Target: 4a-hydroxytetrahydrobiopterin dehydratase from Parachlamydia acanthamoebae, possibly a single domain of it.

Target sequence: MDSQKGIKDLAQNDLSERAVVFQPLSKDQINHLILELGPNWSIDTTFTHIEKQLSFSNYMEGVDLVNWLARQAEEHNHHPDIYLGYKKMTLLLTTHNISALSLADFILAAKIEKYLSEHFN

Starting nanobody, numbered sequentially along the chain: EVQLVESGGGLVQPGGSLRLSCAASGRTSSLYMMAWFRQAPGQEREFVAGILLSLNLPLYADSVRGRFTNSRDNSKNTLYLQMNSLRAEDTAVYYCAAKRRGSYGNWFKAEYLDYWGQGTLVTVSS

A model of the two together, with the target as the first chain:
């Protein structure tokens, strides 16, 4: 319950305040944020990216998510790596120009979780 | 309800320093963020610095990065803003503000902040 409150608050922010949201995070901050995202997000051992694996009941659900993600990425000028396979997807989020995780990565992850909760029971 | 009380404003010469304080009281466990905004005459209130409370994550506007530092006294629910290398363009009324968990809107726009202090005047002039 309380972990979902943090995700909902985070998802409401946009990425237009770039100097604020693209600052690198500490390991402690990253560990706190990954716990709030939930068990289906993982972090690499160097603390530079987060990853989510998804499965779909049909192929078009994955295509729909790709299209939504592409619009988010262009609007916010922050682009996840998207690997779409047959009814499966891997999402990889990182802030490439600092080679690290920033608050922006977790804001985008929270927006993805909101989309999934609204579209994929 | 949450009450915010600022202090520490004053007159200082360019290049000088001031430390602002914001004491929060009431239902402070309901807060997601505390922040400093400032308003110069004829201007809208603008975001200066803030902190996401659960993460202890400080955030800074570009205009103050490297010169201003947020910190907290967790035992007193007090937010501090250390302002160094002050410039004439930093002259403003500085407001402490806070946002409740779950309330609508982003953190950087004054219209979305739920609680406001009275303000404290900072004047930077020779």
């Amino acid at each position: 319950m309380d972990s979902q409150k943090g995700i909902k608050d985070l998802a409401q922010n946009d990425l237009s305040e770039r100097a604020v949201v693209f600052q690198p995070l500490s390991k402690d901050q990253i560990n706190h944020l990954i716990l709030e995202l939930g068990p289906n997000w993982s972090i690499d051992t160097t603390f530079t990216h987060i990853e989510k694996q998804l499965s779909f009941s049909n192929y078009m659900e994955g295509v729909d998510l790709v299209n939504w993600l592409a619009r988010q990425a262009e609007e916010h000028n922050h682009h996840p790596d998207i690997y779409l396979g047959y009814k499966k997807m891997t999402l990889l989020l990182t802030t490439h120009n600092i080679s690290a995780l920033s608050l922006a990565d977790f804001i985008l992850a929270a927006k993805i979780e909101k989309y999934l909760s609204e579209h994929f029971n | 309800e949450v009450q915010l009380v600022e202090s520490g404003g004053g007159l200082v010469q360019p290049g000088g320093s001031l430390r602002l304080s914001c004491a929060a009281s009431g239902r402070t466990s309901s807060l997601y963020m505390m922040a400093w905004f400032r308003q110069a005459p004829g201007q809208e209130r603008e975001f200066v610095a803030g902190i996401l409370l659960s993460l202890n994550l400080p955030l800074y506007a570009d205009s103050v990065r490297g010169r201003f530092t947020n910190s907290r006294d967790n035992s007193k629910n007090t937010l501090y803003l250390q302002m160094n290398s002050l410039r004439a363009e930093d002259t403003a009324v500085y407001y402490c503000a806070a946002k409740r968990r779950g309330s609508y809107g982003n953190w950087f726009k004054a219209e979305y902040l739920d609680y406001w202090g009275q303000g404290t005047l900072v004047t930077v002039s020779s």

All structures and outcomes here come from computational prediction, and none was measured.

## Trial 1: L57N

The binder's L57, in CDR2, rested against target L25, Q29 and L103. Swapping it for asparagine brought a large predicted loss. The variant could not be placed reliably on the target, probably because a polar amide suited this mostly hydrophobic patch poorly.

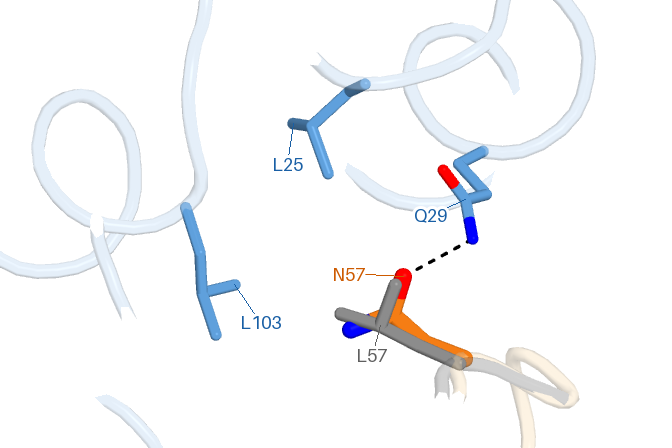
L57N beside target L25, Q29 and L103, with the old side chain gray, the new one orange and target residues blue. Dashes in these pictures mark polar contacts in a single prediction; the description keeps to bonds found in a majority of the models.

## Trial 2: G102Q/Y104F

In CDR3, G102 hydrogen-bonded through its backbone to target D9, while Y104 only grazed target Q12. The modelled interaction got weaker. Q102 kept the backbone bond and reached target K5, F104 still grazed Q12, and binder R65 lost its packing against target Q23. Neither swap could be singled out as the cause.

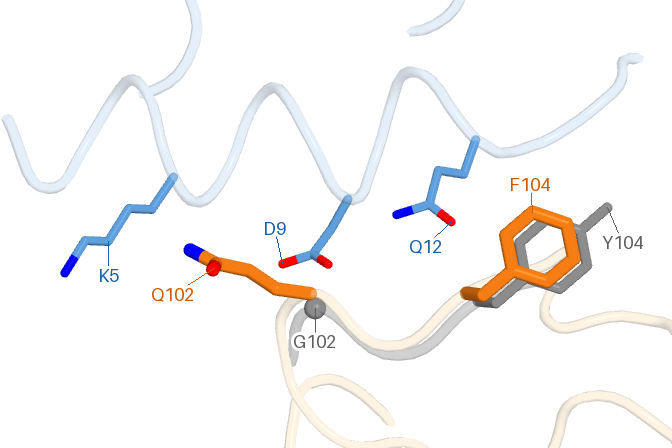
G102Q/Y104F with target K5, D9 and Q12.

## Trial 3: G102S

This swap changed only the glycine bonded to target D9. The result was a predicted loss. Serine lost that backbone bond and merely brushed D9 and Q12, while contacts shifted further along CDR3. Even a small side chain seemed to disturb the loop's fit.

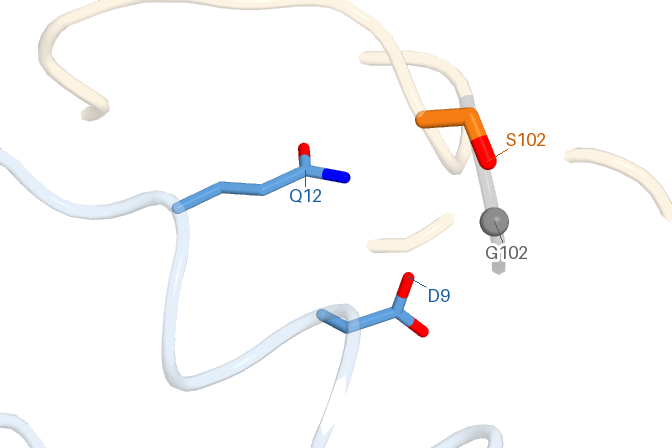
G102S with target D9 and Q12.

## Trial 4: L55S

L55, in CDR2, lay against target H32 and L33. With serine there, the modelled interaction strengthened, and L55S entered the baseline. S55 touched only L33, and binder W107 lost a hydrogen bond to target N13. The contacts did not explain the gain, though a smaller residue may have let the loop settle more easily.

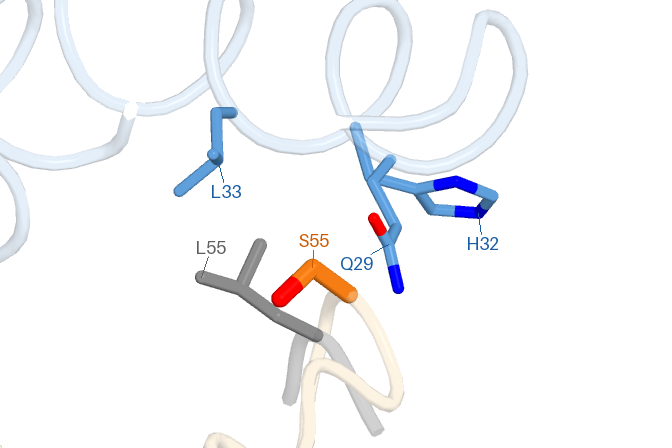
L55S with target Q29, H32 and L33.

## Trial 5: Y32Q/R101L

The binder's Y32, in CDR1, packed against target D9. Its R101, in CDR3, touched target M1 and formed salt bridges with D9 and E36. Together the swaps produced a large predicted loss. Q32 still met D9, but L101 hardly reached it, and binder G102 lost a backbone bond to target K8. Removing a positive charge from between acidic residues was a plausible cause, although neither swap was tested alone.

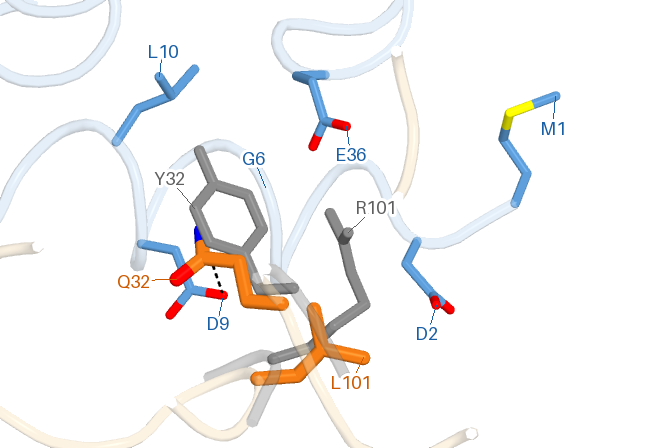
Y32Q/R101L with target M1, D2, G6, D9, L10 and E36.

## Trial 6: S55T/S103L

S55 sat against target L33, and the backbone of binder S103 hydrogen-bonded to target Q12. The modelled interaction became far weaker. No dependable binding arrangement emerged. Added bulk in either loop might have been responsible.

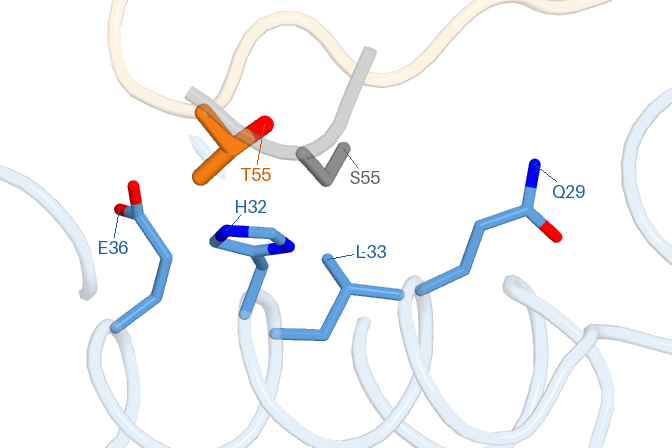
S55T with target Q29, H32, L33 and E36.

## Trial 7: N106F

N106, in CDR3, leaned on target N13. Phenylalanine gave a predicted loss, despite spreading across target Q12, N13 and D14. This polar loop probably offered little reward for covering it with a hydrophobic ring.

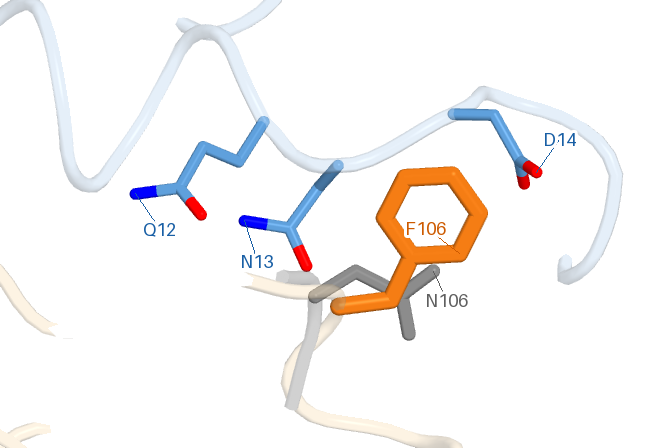
N106F with target Q12, N13 and D14.

## Trial 8: N106D

The same asparagine, next to target N13, became aspartate. The modelled interaction was essentially unchanged, so the baseline kept N106. D106 hydrogen-bonded to the backbone of target D14 and formed a salt bridge with R18. Binder D62 and R65 meanwhile lost contact with target A19, which may have cancelled any benefit.

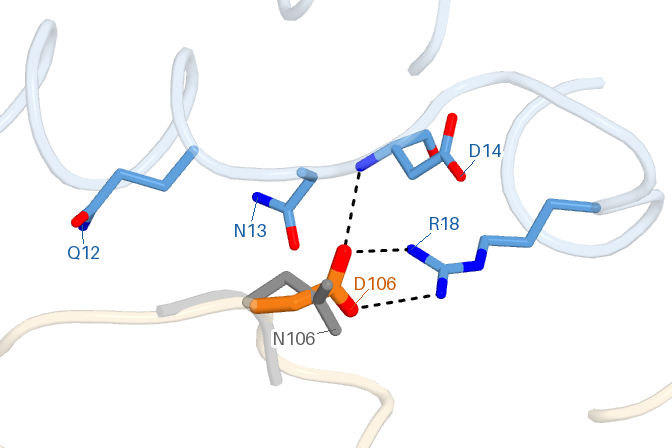
N106D with target Q12, N13, D14 and R18.

## Trial 9: G102R

In the baseline, the backbone of G102 bonded to both target K8 and D9. A large predicted loss followed the swap to arginine, and the complex could not be modelled with confidence. As with serine, a side chain probably interfered with the close backbone approach, and nearby target K5 and K8 may also have repelled the charge.

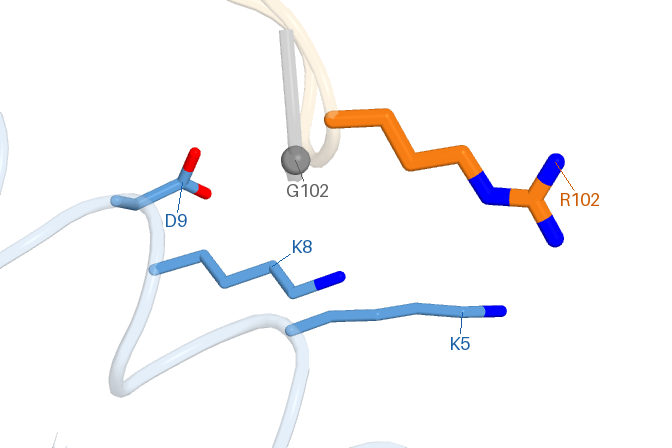
G102R with target K5, K8 and D9.

## Trial 10: F108Y

F108, in CDR3, packed against target E17, V20 and V21. Adding a hydroxyl weakened the modelled interaction. Y108 hydrogen-bonded to target D14 and still touched E17, but left both valines. The new polar bonds apparently did not repay the lost hydrophobic packing.

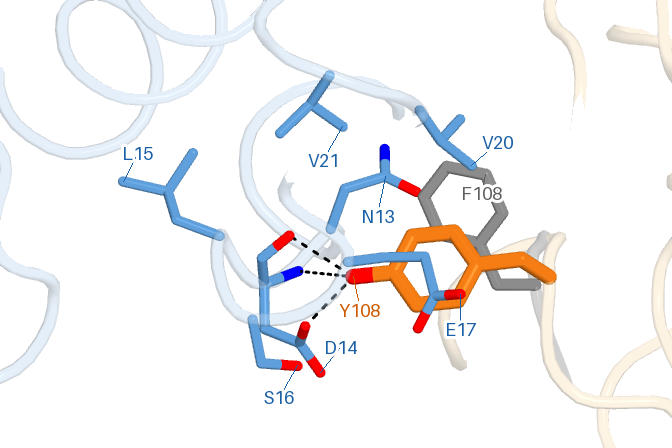
F108Y with target N13, D14, L15, S16, E17, V20 and V21.

## Trial 11: L57I/N106D

L57 contacted target L25, Q29 and L103, and N106 contacted target N13. The pair gave a predicted gain, and both swaps joined the baseline. I57 packed against target Q29, L33 and L103. D106 bonded to the backbone of target D14, though close to its negative side chain, and binder K109 gained a salt bridge with D14. Since N106D alone had been neutral, the gain likely came from isoleucine's branched, hydrophobic shape, alone or together with the aspartate.

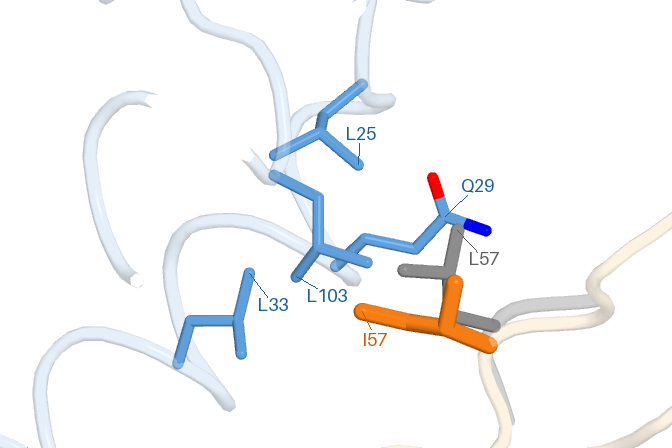
L57I with target L25, Q29, L33 and L103.

## Trial 12: S54L

S54, in CDR2, hydrogen-bonded to target E36. Leucine led to a predicted loss. It packed against target M1 and E36, while binder Y32 took up a bond to E36. A hydrophobic side chain was probably a poorer neighbor for that carboxylate.

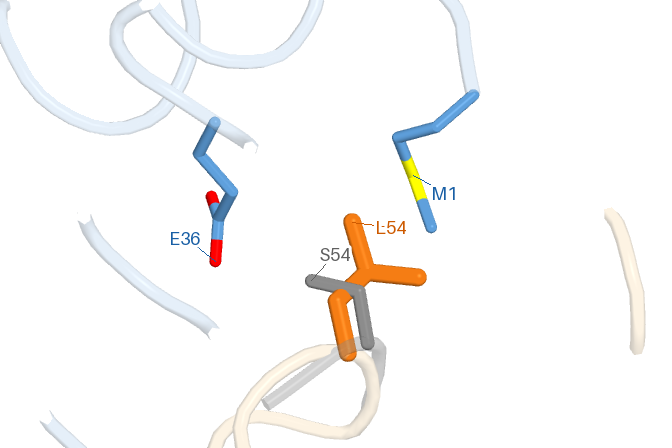
S54L with target M1 and E36.

## Trial 13: Y32R/L52W

Binder Y32 lay against target D9, and L52, in CDR2, against target L103. The modelled interaction weakened sharply. The variant had no trustworthy placement. Tryptophan may have crowded the interface, or arginine may have substituted poorly for the ring, but the two effects could not be separated.

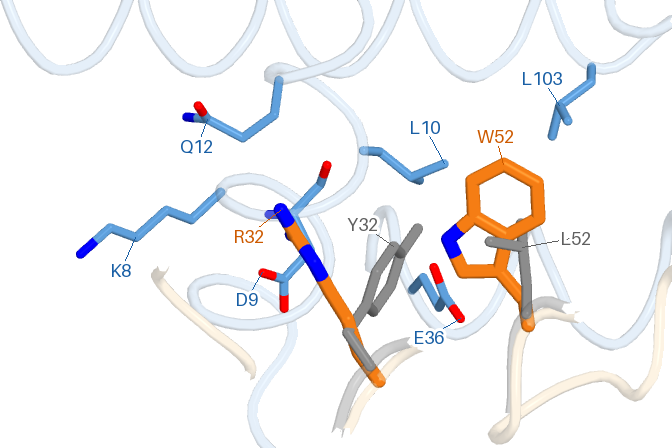
Y32R/L52W, overlaid on the earlier design's pose, with target K8, D9, L10, Q12, E36 and L103.

## Trial 14: S55F

By now, S55 only skimmed target H32 and L33. Phenylalanine came out as a predicted loss. Its ring reached target G6, L10, H32, L33 and E36, but binder S54 lost its bond to E36 and W107 its bond to the D9 backbone. As the comparison with leucine had suggested, bulk here seemed to cost more than its packing returned.

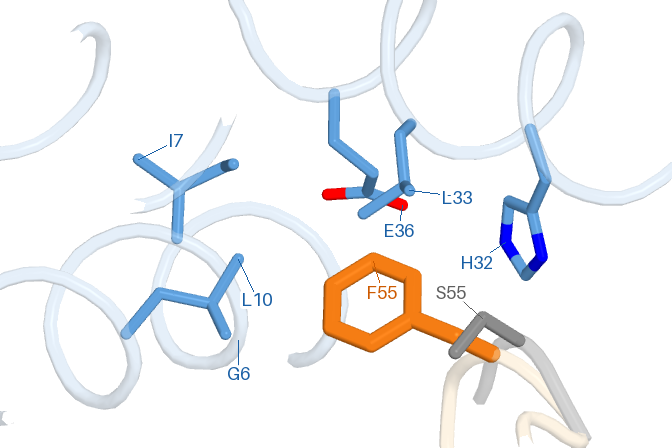
S55F with target G6, I7, L10, H32, L33 and E36.

## Trial 15: F108M

In this baseline, F108 was nestled against target R18, V20 and V21. Methionine made the modelled interaction weaker. It kept only V20, and neighboring W107 lost contact with target L103. A flexible chain probably covered this patch less well than a flat, nonpolar ring.

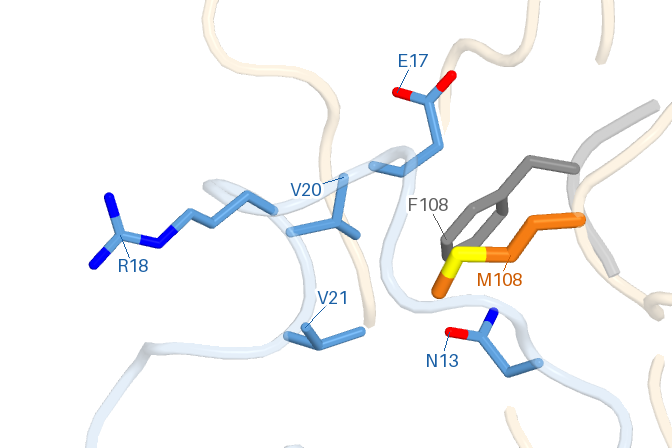
F108M with target N13, E17, R18, V20 and V21.

## Trial 16: Y104G

Y104 made only glancing contact with target Q12. Removing its side chain yielded a predicted gain, and the swap was kept. The backbones of G104 and binder S103 now hydrogen-bonded to target D9, and binder Y32 bonded to target E36 as S54 let go. Glycine likely allowed CDR3 to wrap more closely around D9.

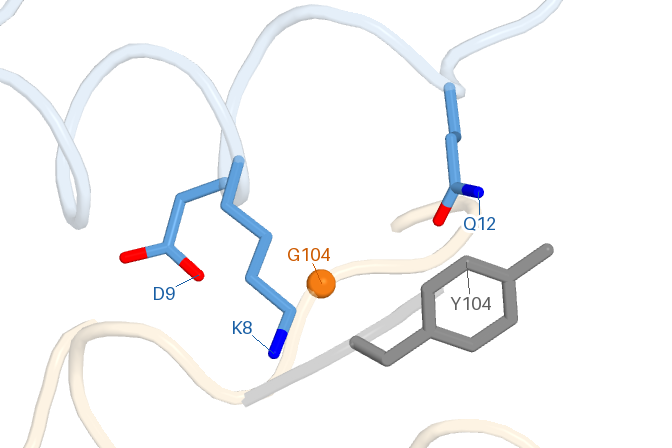
Y104G, with the old binder overlaid on the new pose, beside target K8, D9 and Q12.

## The best design and what the target wants

The best design carried L55S/L57I/Y104G/N106D. It showed a large predicted gain over the start, with a confidently modelled interface.

Final sequence: EVQLVESGGGLVQPGGSLRLSCAASGRTSSLYMMAWFRQAPGQEREFVAGILLSSNIPLYADSVRGRFTNSRDNSKNTLYLQMNSLRAEDTAVYYCAAKRRGSGGDWFKAEYLDYWGQGTLVTVSS

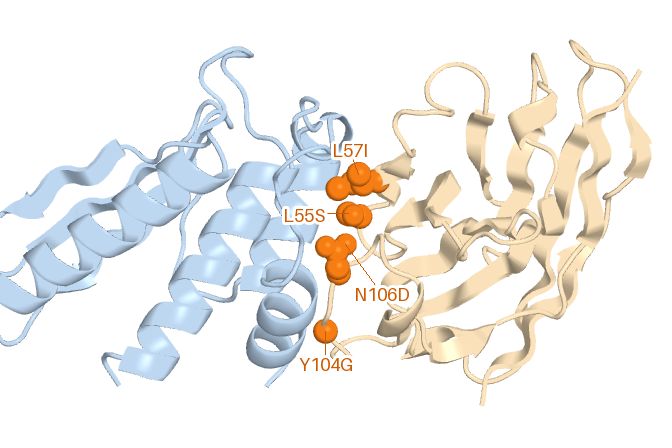
The whole final complex, with the target pale blue, the binder pale orange and side chains that differ from the start as orange spheres.

The predictions favor a CDR3 whose backbone, from 102 to 105, lies close against target K8, D9 and Q12, with glycine at 102 and 104. Binder position 106 suits a polar residue, asparagine or aspartate, near target N13, D14 and R18.

Hydrophobic packing carries much of the rest. The predictions favor isoleucine at binder 57, against target L25, Q29, L33 and L103, and phenylalanine at 108, against R18, V20 and V21. Binder W107 spans target L10, N13, L103 and I107, and binder L59 covers V20, although neither was varied. Near target H32, L33 and E36, serine is favored at binder 54 and 55. Keeping binder Y32, L52, R101 and S103 looks prudent, but they were changed only in paired swaps.

The predictions argue against side chains at binder 102, a polar residue at 57, bulky hydrophobes at 54, 55 or 106, and tyrosine or methionine at 108. Extra contact alone did not mean stronger predicted binding, and at 55 and 104 the smallest residue tried fared best.